Target, an autophagy-related protein from Adineta ricciae: MNWQYKHKHSLEQRRFESERIRRRYPDRIPVIVEPLLSSSSVLPTSLFRSFSSSSSSCHDTTLIRLENEKFLVPSELSFGQFAYNIRRRLRLRPEHALFFYVSSYGKQPSLNTTIEVLYHENKDIDGFLYVCYADEKAFG

Starting binder, a nanobody: QVQLVESGGGLVQPRGSLRLSCAASGFTSPIFLSSWYRQAPGKEREMVSTIINRNGKTNYSDSVKGRFTISRDNAKNTVYLHMNSLKPEDTAVYYCNAPSRNGMPWGQGTQVTVSS

The target site includes helical Phe139, the strand residues Phe99 and Tyr101, and loop residues such as Leu36, Tyr105 and Gly140. The binder reaches it with all three CDR loops and part of its framework. Numbering is sequential along each chain, with no antibody scheme. All structures and binding outcomes here are computed, not measured. Each mutant is built on the best design so far, called the reference.

Problem: Describe the change in predicted affinity resulting from L33R.

Solution: Predicted affinity falls sharply. The binder's Leu33, in CDR1, rests against target Leu36 and Phe139. With arginine there the model finds no reliable placement, so these greasy neighbors probably suit a charged group poorly.

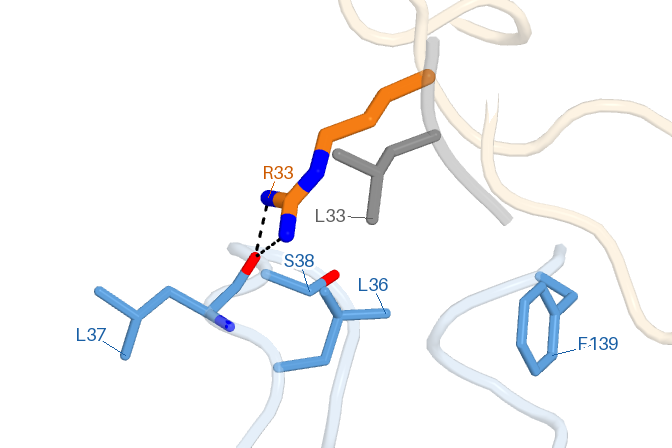
L33R near target Leu36, Leu37 and Phe139, with the old side chain gray, the new one orange and target residues blue. Dashes in these pictures mark polar contacts in a single prediction; only those that persist from model to model count as bonds in the text.

Problem: In what direction, if any, would P99V move predicted binding?

Solution: Upward, and this mutant becomes the reference. In CDR3, valine meets target Leu36 and Tyr101 just as proline does. Elsewhere, binder Ile52 moves from target Leu37 to Phe139, and binder Leu33 loses target Leu36. Removing proline's backbone constraint may let the binder settle better.

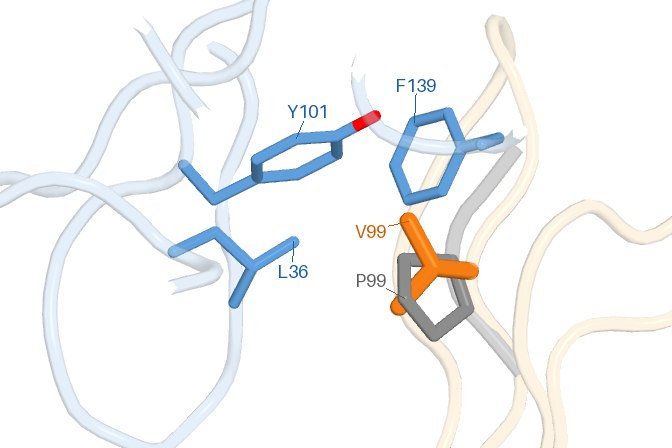
P99V with target Leu36, Tyr101 and Phe139.

Problem: With L33V, is modelled binding tightened or loosened?

Solution: Loosened, by the look of it. Binder Leu33 now spans target Leu37 and Phe139, whereas valine reaches only Phe139. Length appears to matter here as well as hydrophobicity.

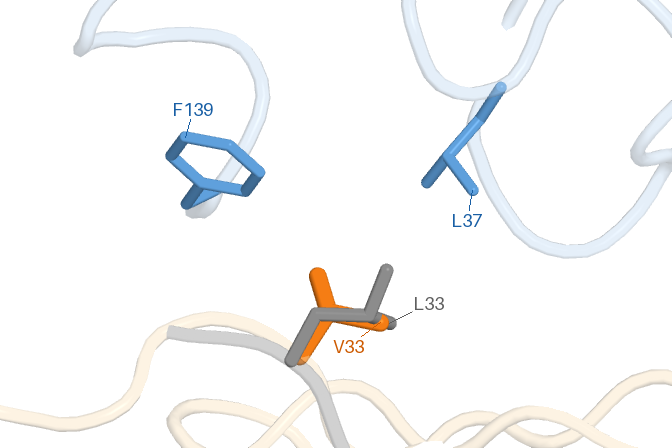
L33V with target Leu37 and Phe139.

Problem: Does R54H+G103R show enhanced predicted affinity over the reference?

Solution: No, diminished. Histidine in CDR2 keeps arginine's contact with target Gly140. In CDR3, Gly103's backbone hydrogen bond to target Gln108 disappears, and the new arginine only grazes target Tyr101. Binder Leu33 and Ile52 also leave target Phe139. Either mutation could be responsible.

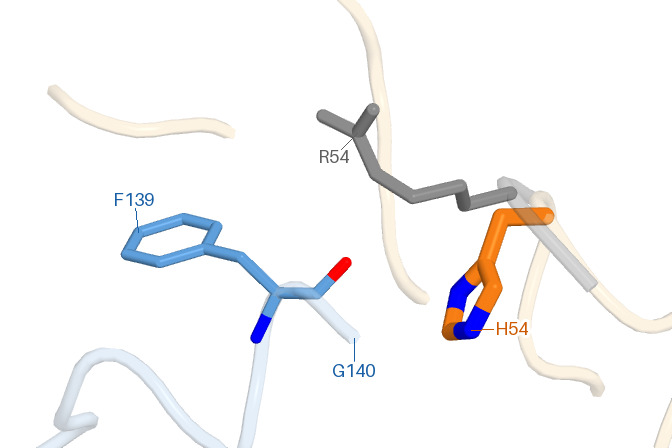
R54H with target Phe139 and Gly140.

Problem: How does F32K compare with the reference in predicted affinity?

Solution: It falls short. Binder Phe32, in CDR1, lies against target Phe99 and Phe139. Lysine keeps only Phe139, and binder Gly103 loses its bond to target Gln108. A flexible, charged chain is probably a poor substitute for a ring among aromatic neighbors.

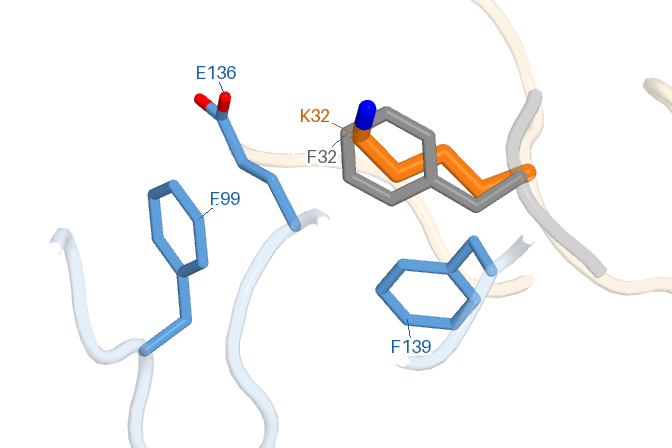
F32K with target Phe99, Glu136 and Phe139.

Problem: A colleague asks whether F32S is predicted to bind more poorly or more strongly. What is your opinion?

Solution: Far more poorly. The model cannot settle on a bound arrangement. Serine lacks even lysine's stretch of hydrocarbon, which may leave too little to cover target Phe139.

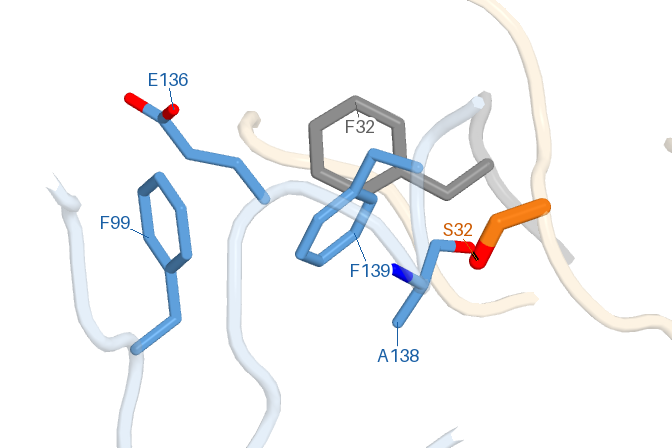
F32S with target Phe99, Glu136 and Phe139.

Problem: Describe what N102G does to predicted affinity.

Solution: It holds about steady, and the reference stays. Asparagine and glycine at this CDR3 position both merely brush target Gln108, so the side chain seems to add little. Binder Phe32 loses target Phe99 at no evident cost, suggesting that this contact is dispensable.

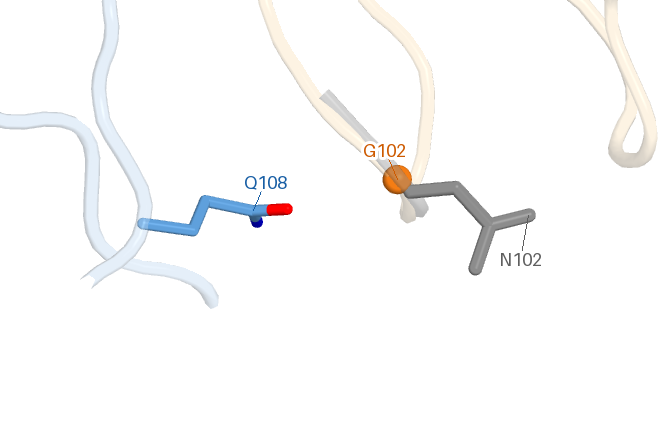
N102G with target Gln108.

Problem: Which way, if any, would I52S move predicted binding?

Solution: Steeply downward. Binder Ile52, in CDR2, makes a nonpolar contact with target Phe139, while serine hydrogen-bonds to that residue's backbone. An extra bond apparently cannot repay the lost hydrophobic contact, perhaps because water offers serine much the same.

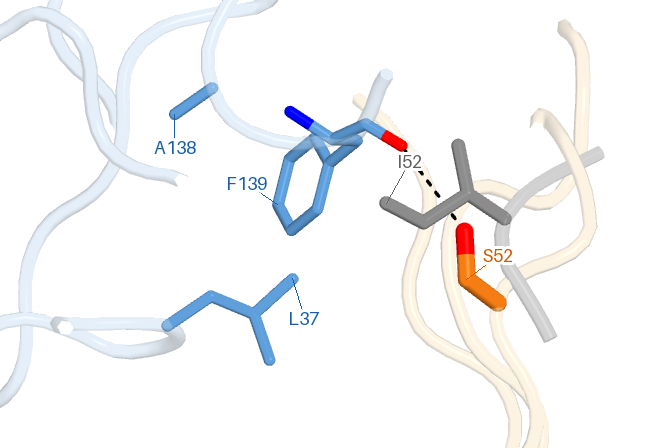
I52S with target Leu37, Ala138 and Phe139.

Problem: Does I52W+N55S tighten or loosen modelled binding?

Solution: It loosens it greatly, and no dependable complex emerges. Binder Asn55, also in CDR2, only skims target Gly140, so tryptophan crowding the space beside target Phe139 is a plausible cause. The pair cannot establish that.

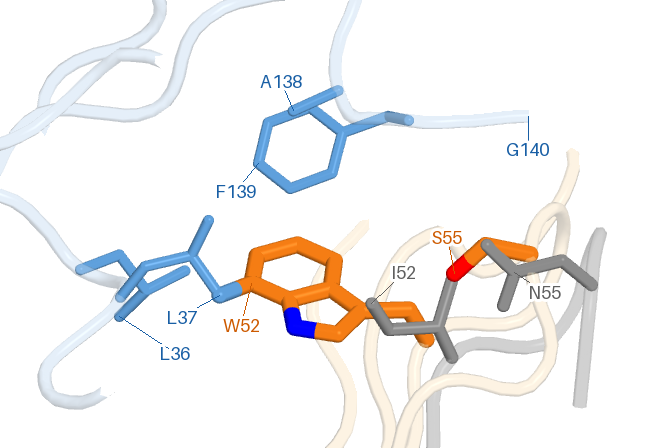
I52W+N55S with target Leu37, Phe139 and Gly140.

Problem: Is predicted affinity enhanced in V99Q+R101L?

Solution: No, it is greatly diminished, and the binder's placement becomes uncertain. Binder Val99 sits against target Leu36 and Tyr101, where a polar amide may fit badly. Binder Arg101, further along CDR3, leans on target Phe99 and bonds through its backbone to target Gln108. Either replacement might unseat the loop.

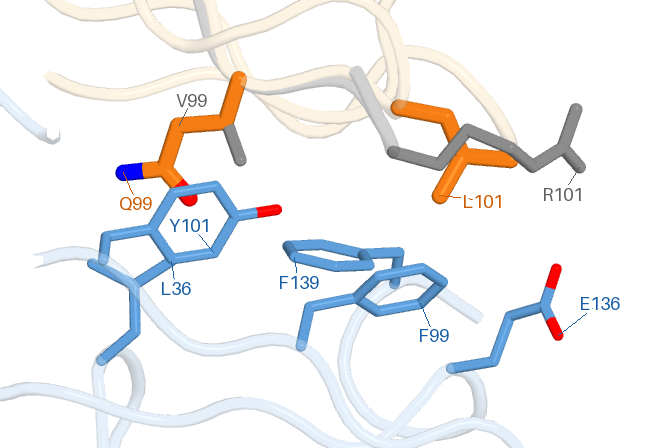
V99Q+R101L laid onto the earlier design's pose, with target Leu36, Phe99 and Tyr101.

Problem: How does R54V measure up to the reference in predicted affinity?

Solution: It falls short. Valine still touches target Gly140, but binder Leu33 and Ile52 part from target Phe139, with Ile52 turning to target Leu43. A long, charged side chain at 54 may help hold the neighboring loops in place.

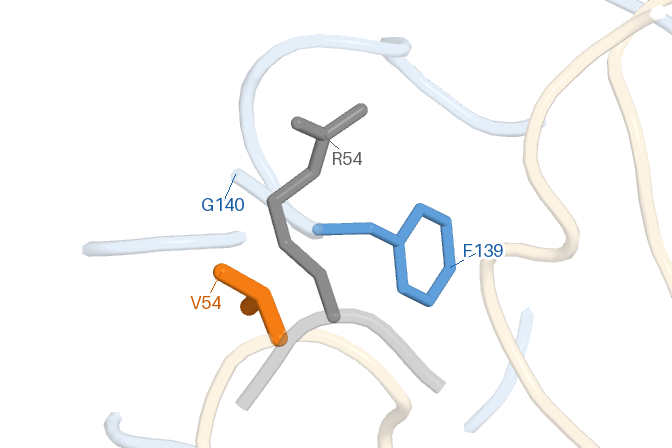
R54V with target Phe139 and Gly140.

Problem: Your colleague wonders whether I52V+N55D is predicted to bind better or worse. What do you say?

Solution: Worse. Binder Val52 gives up target Phe139 and scarcely reaches Leu37, while Asp55 finds no lasting partner. Binder Phe32 gains target Leu36, Leu37 and Ala138, but binder Leu33 loses Phe139. Thinner cover on that ring may be the cost, though the mutations' shares are unknown.

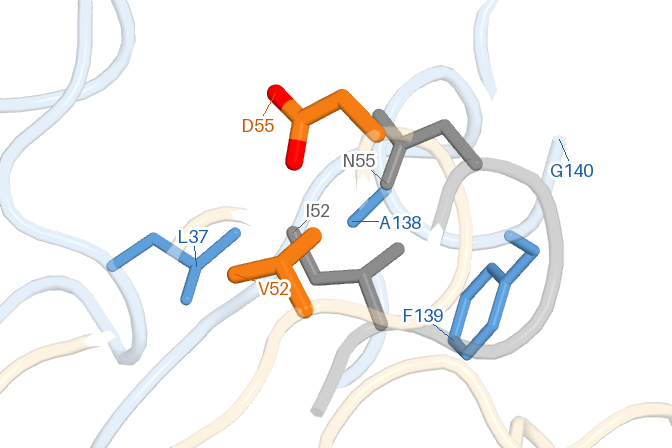
I52V+N55D with target Leu37, Phe139 and Gly140.

Problem: Describe the change in predicted affinity with I52T+V99P.

Solution: It falls. Binder Thr52 loses target Phe139 and only brushes Leu37. The restored proline keeps target Leu36 and Tyr101, but it undoes an earlier gain, so threonine cannot be assigned the whole loss.

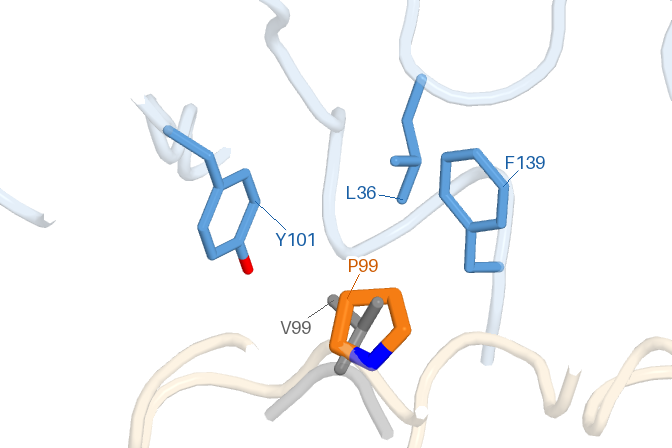
V99P with target Leu36, Tyr101 and Phe139.

Problem: In what direction, if any, would F32V+L33N move predicted binding?

Solution: Far downward. Binder Val32 retains only target Phe139, and Asn33 holds neither of leucine's partners. The binder shifts, and its framework Tyr37 and Met47 lose target Met1 and Asn2. Together the mutations probably strip too much nonpolar surface from CDR1.

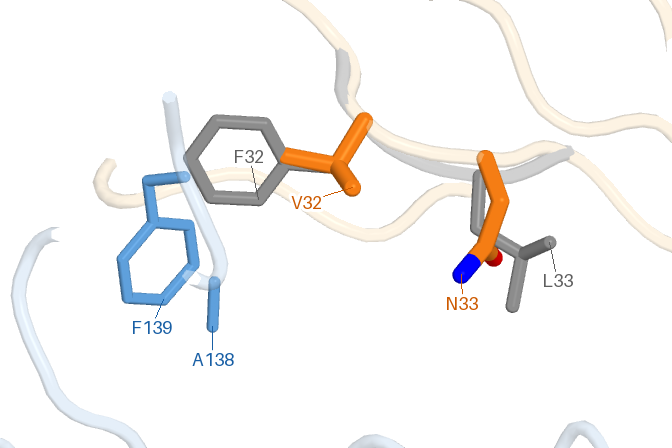
F32V+L33N with the old binder laid onto the new pose, beside target Ala138 and Phe139.

Problem: With R54K+M104F, is modelled binding tightened or loosened?

Solution: Tightened, and this mutant becomes the reference. Binder Lys54 hydrogen-bonds to the backbone of target Gly140, which arginine simply touches. In CDR3, Phe104 keeps methionine's contacts with target Met1, Tyr101 and Gly106, drops Leu36, and adds Ser104, Tyr105 and Cys132, with a backbone-to-backbone bond to Tyr105. The binder shifts, and its Leu33 leaves target Leu37 and Phe139. The ring may fill its niche better, but neither mutation is tested alone.

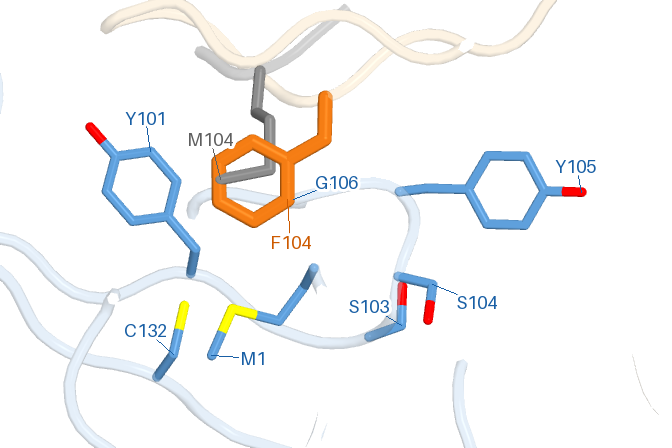
M104F with target Met1, Tyr101, Ser104, Tyr105, Gly106 and Cys132.

The best design overall carries P99V+R54K+M104F. It is predicted to bind far better than the starting binder, with moderate confidence in the modelled interface.

Final binder: QVQLVESGGGLVQPRGSLRLSCAASGFTSPIFLSSWYRQAPGKEREMVSTIINKNGKTNYSDSVKGRFTISRDNAKNTVYLHMNSLKPEDTAVYYCNAVSRNGFPWGQGTQVTVSS

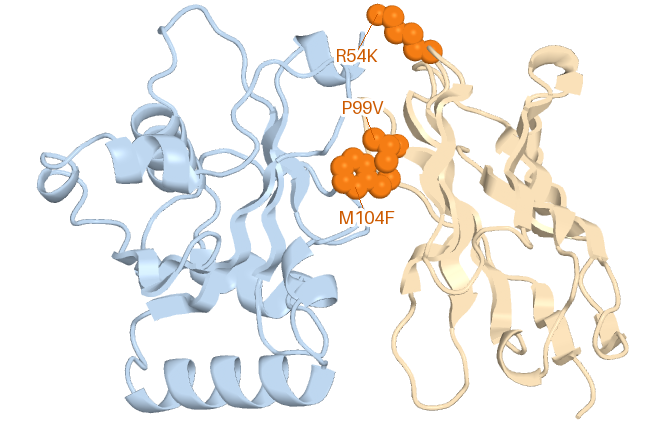
The whole final complex, with the target pale blue, the binder pale orange and the side chains that differ from the start as orange spheres.

The predictions favor a binder with an aromatic ring at 32 against target Phe139 and a compact nonpolar valine at 99 against target Leu36. As a pair, they favor phenylalanine at 104, beside target Tyr101 and Tyr105, and lysine at 54, reaching target Gly140. Binder Arg101 adds backbone bonds to target Tyr101 and Gln108, while position 102 tolerates glycine.

The framework contributes too, although no mutant tests it. Binder Tyr37 and Met47 meet the target's N-terminus, and Trp106 lies along target Ser104 and Tyr105. Binder Glu44 forms a salt bridge with target Arg14, despite the like charge of target Asp124 nearby.

The predictions also favor keeping binder Leu33 and Ile52: neither is prominent in the final interface, but every mutant that replaces them fares worse. They argue against small or polar side chains at 32, 33 and 52, valine at 54, and trading hydrophobic contact with target Phe139 for a hydrogen bond.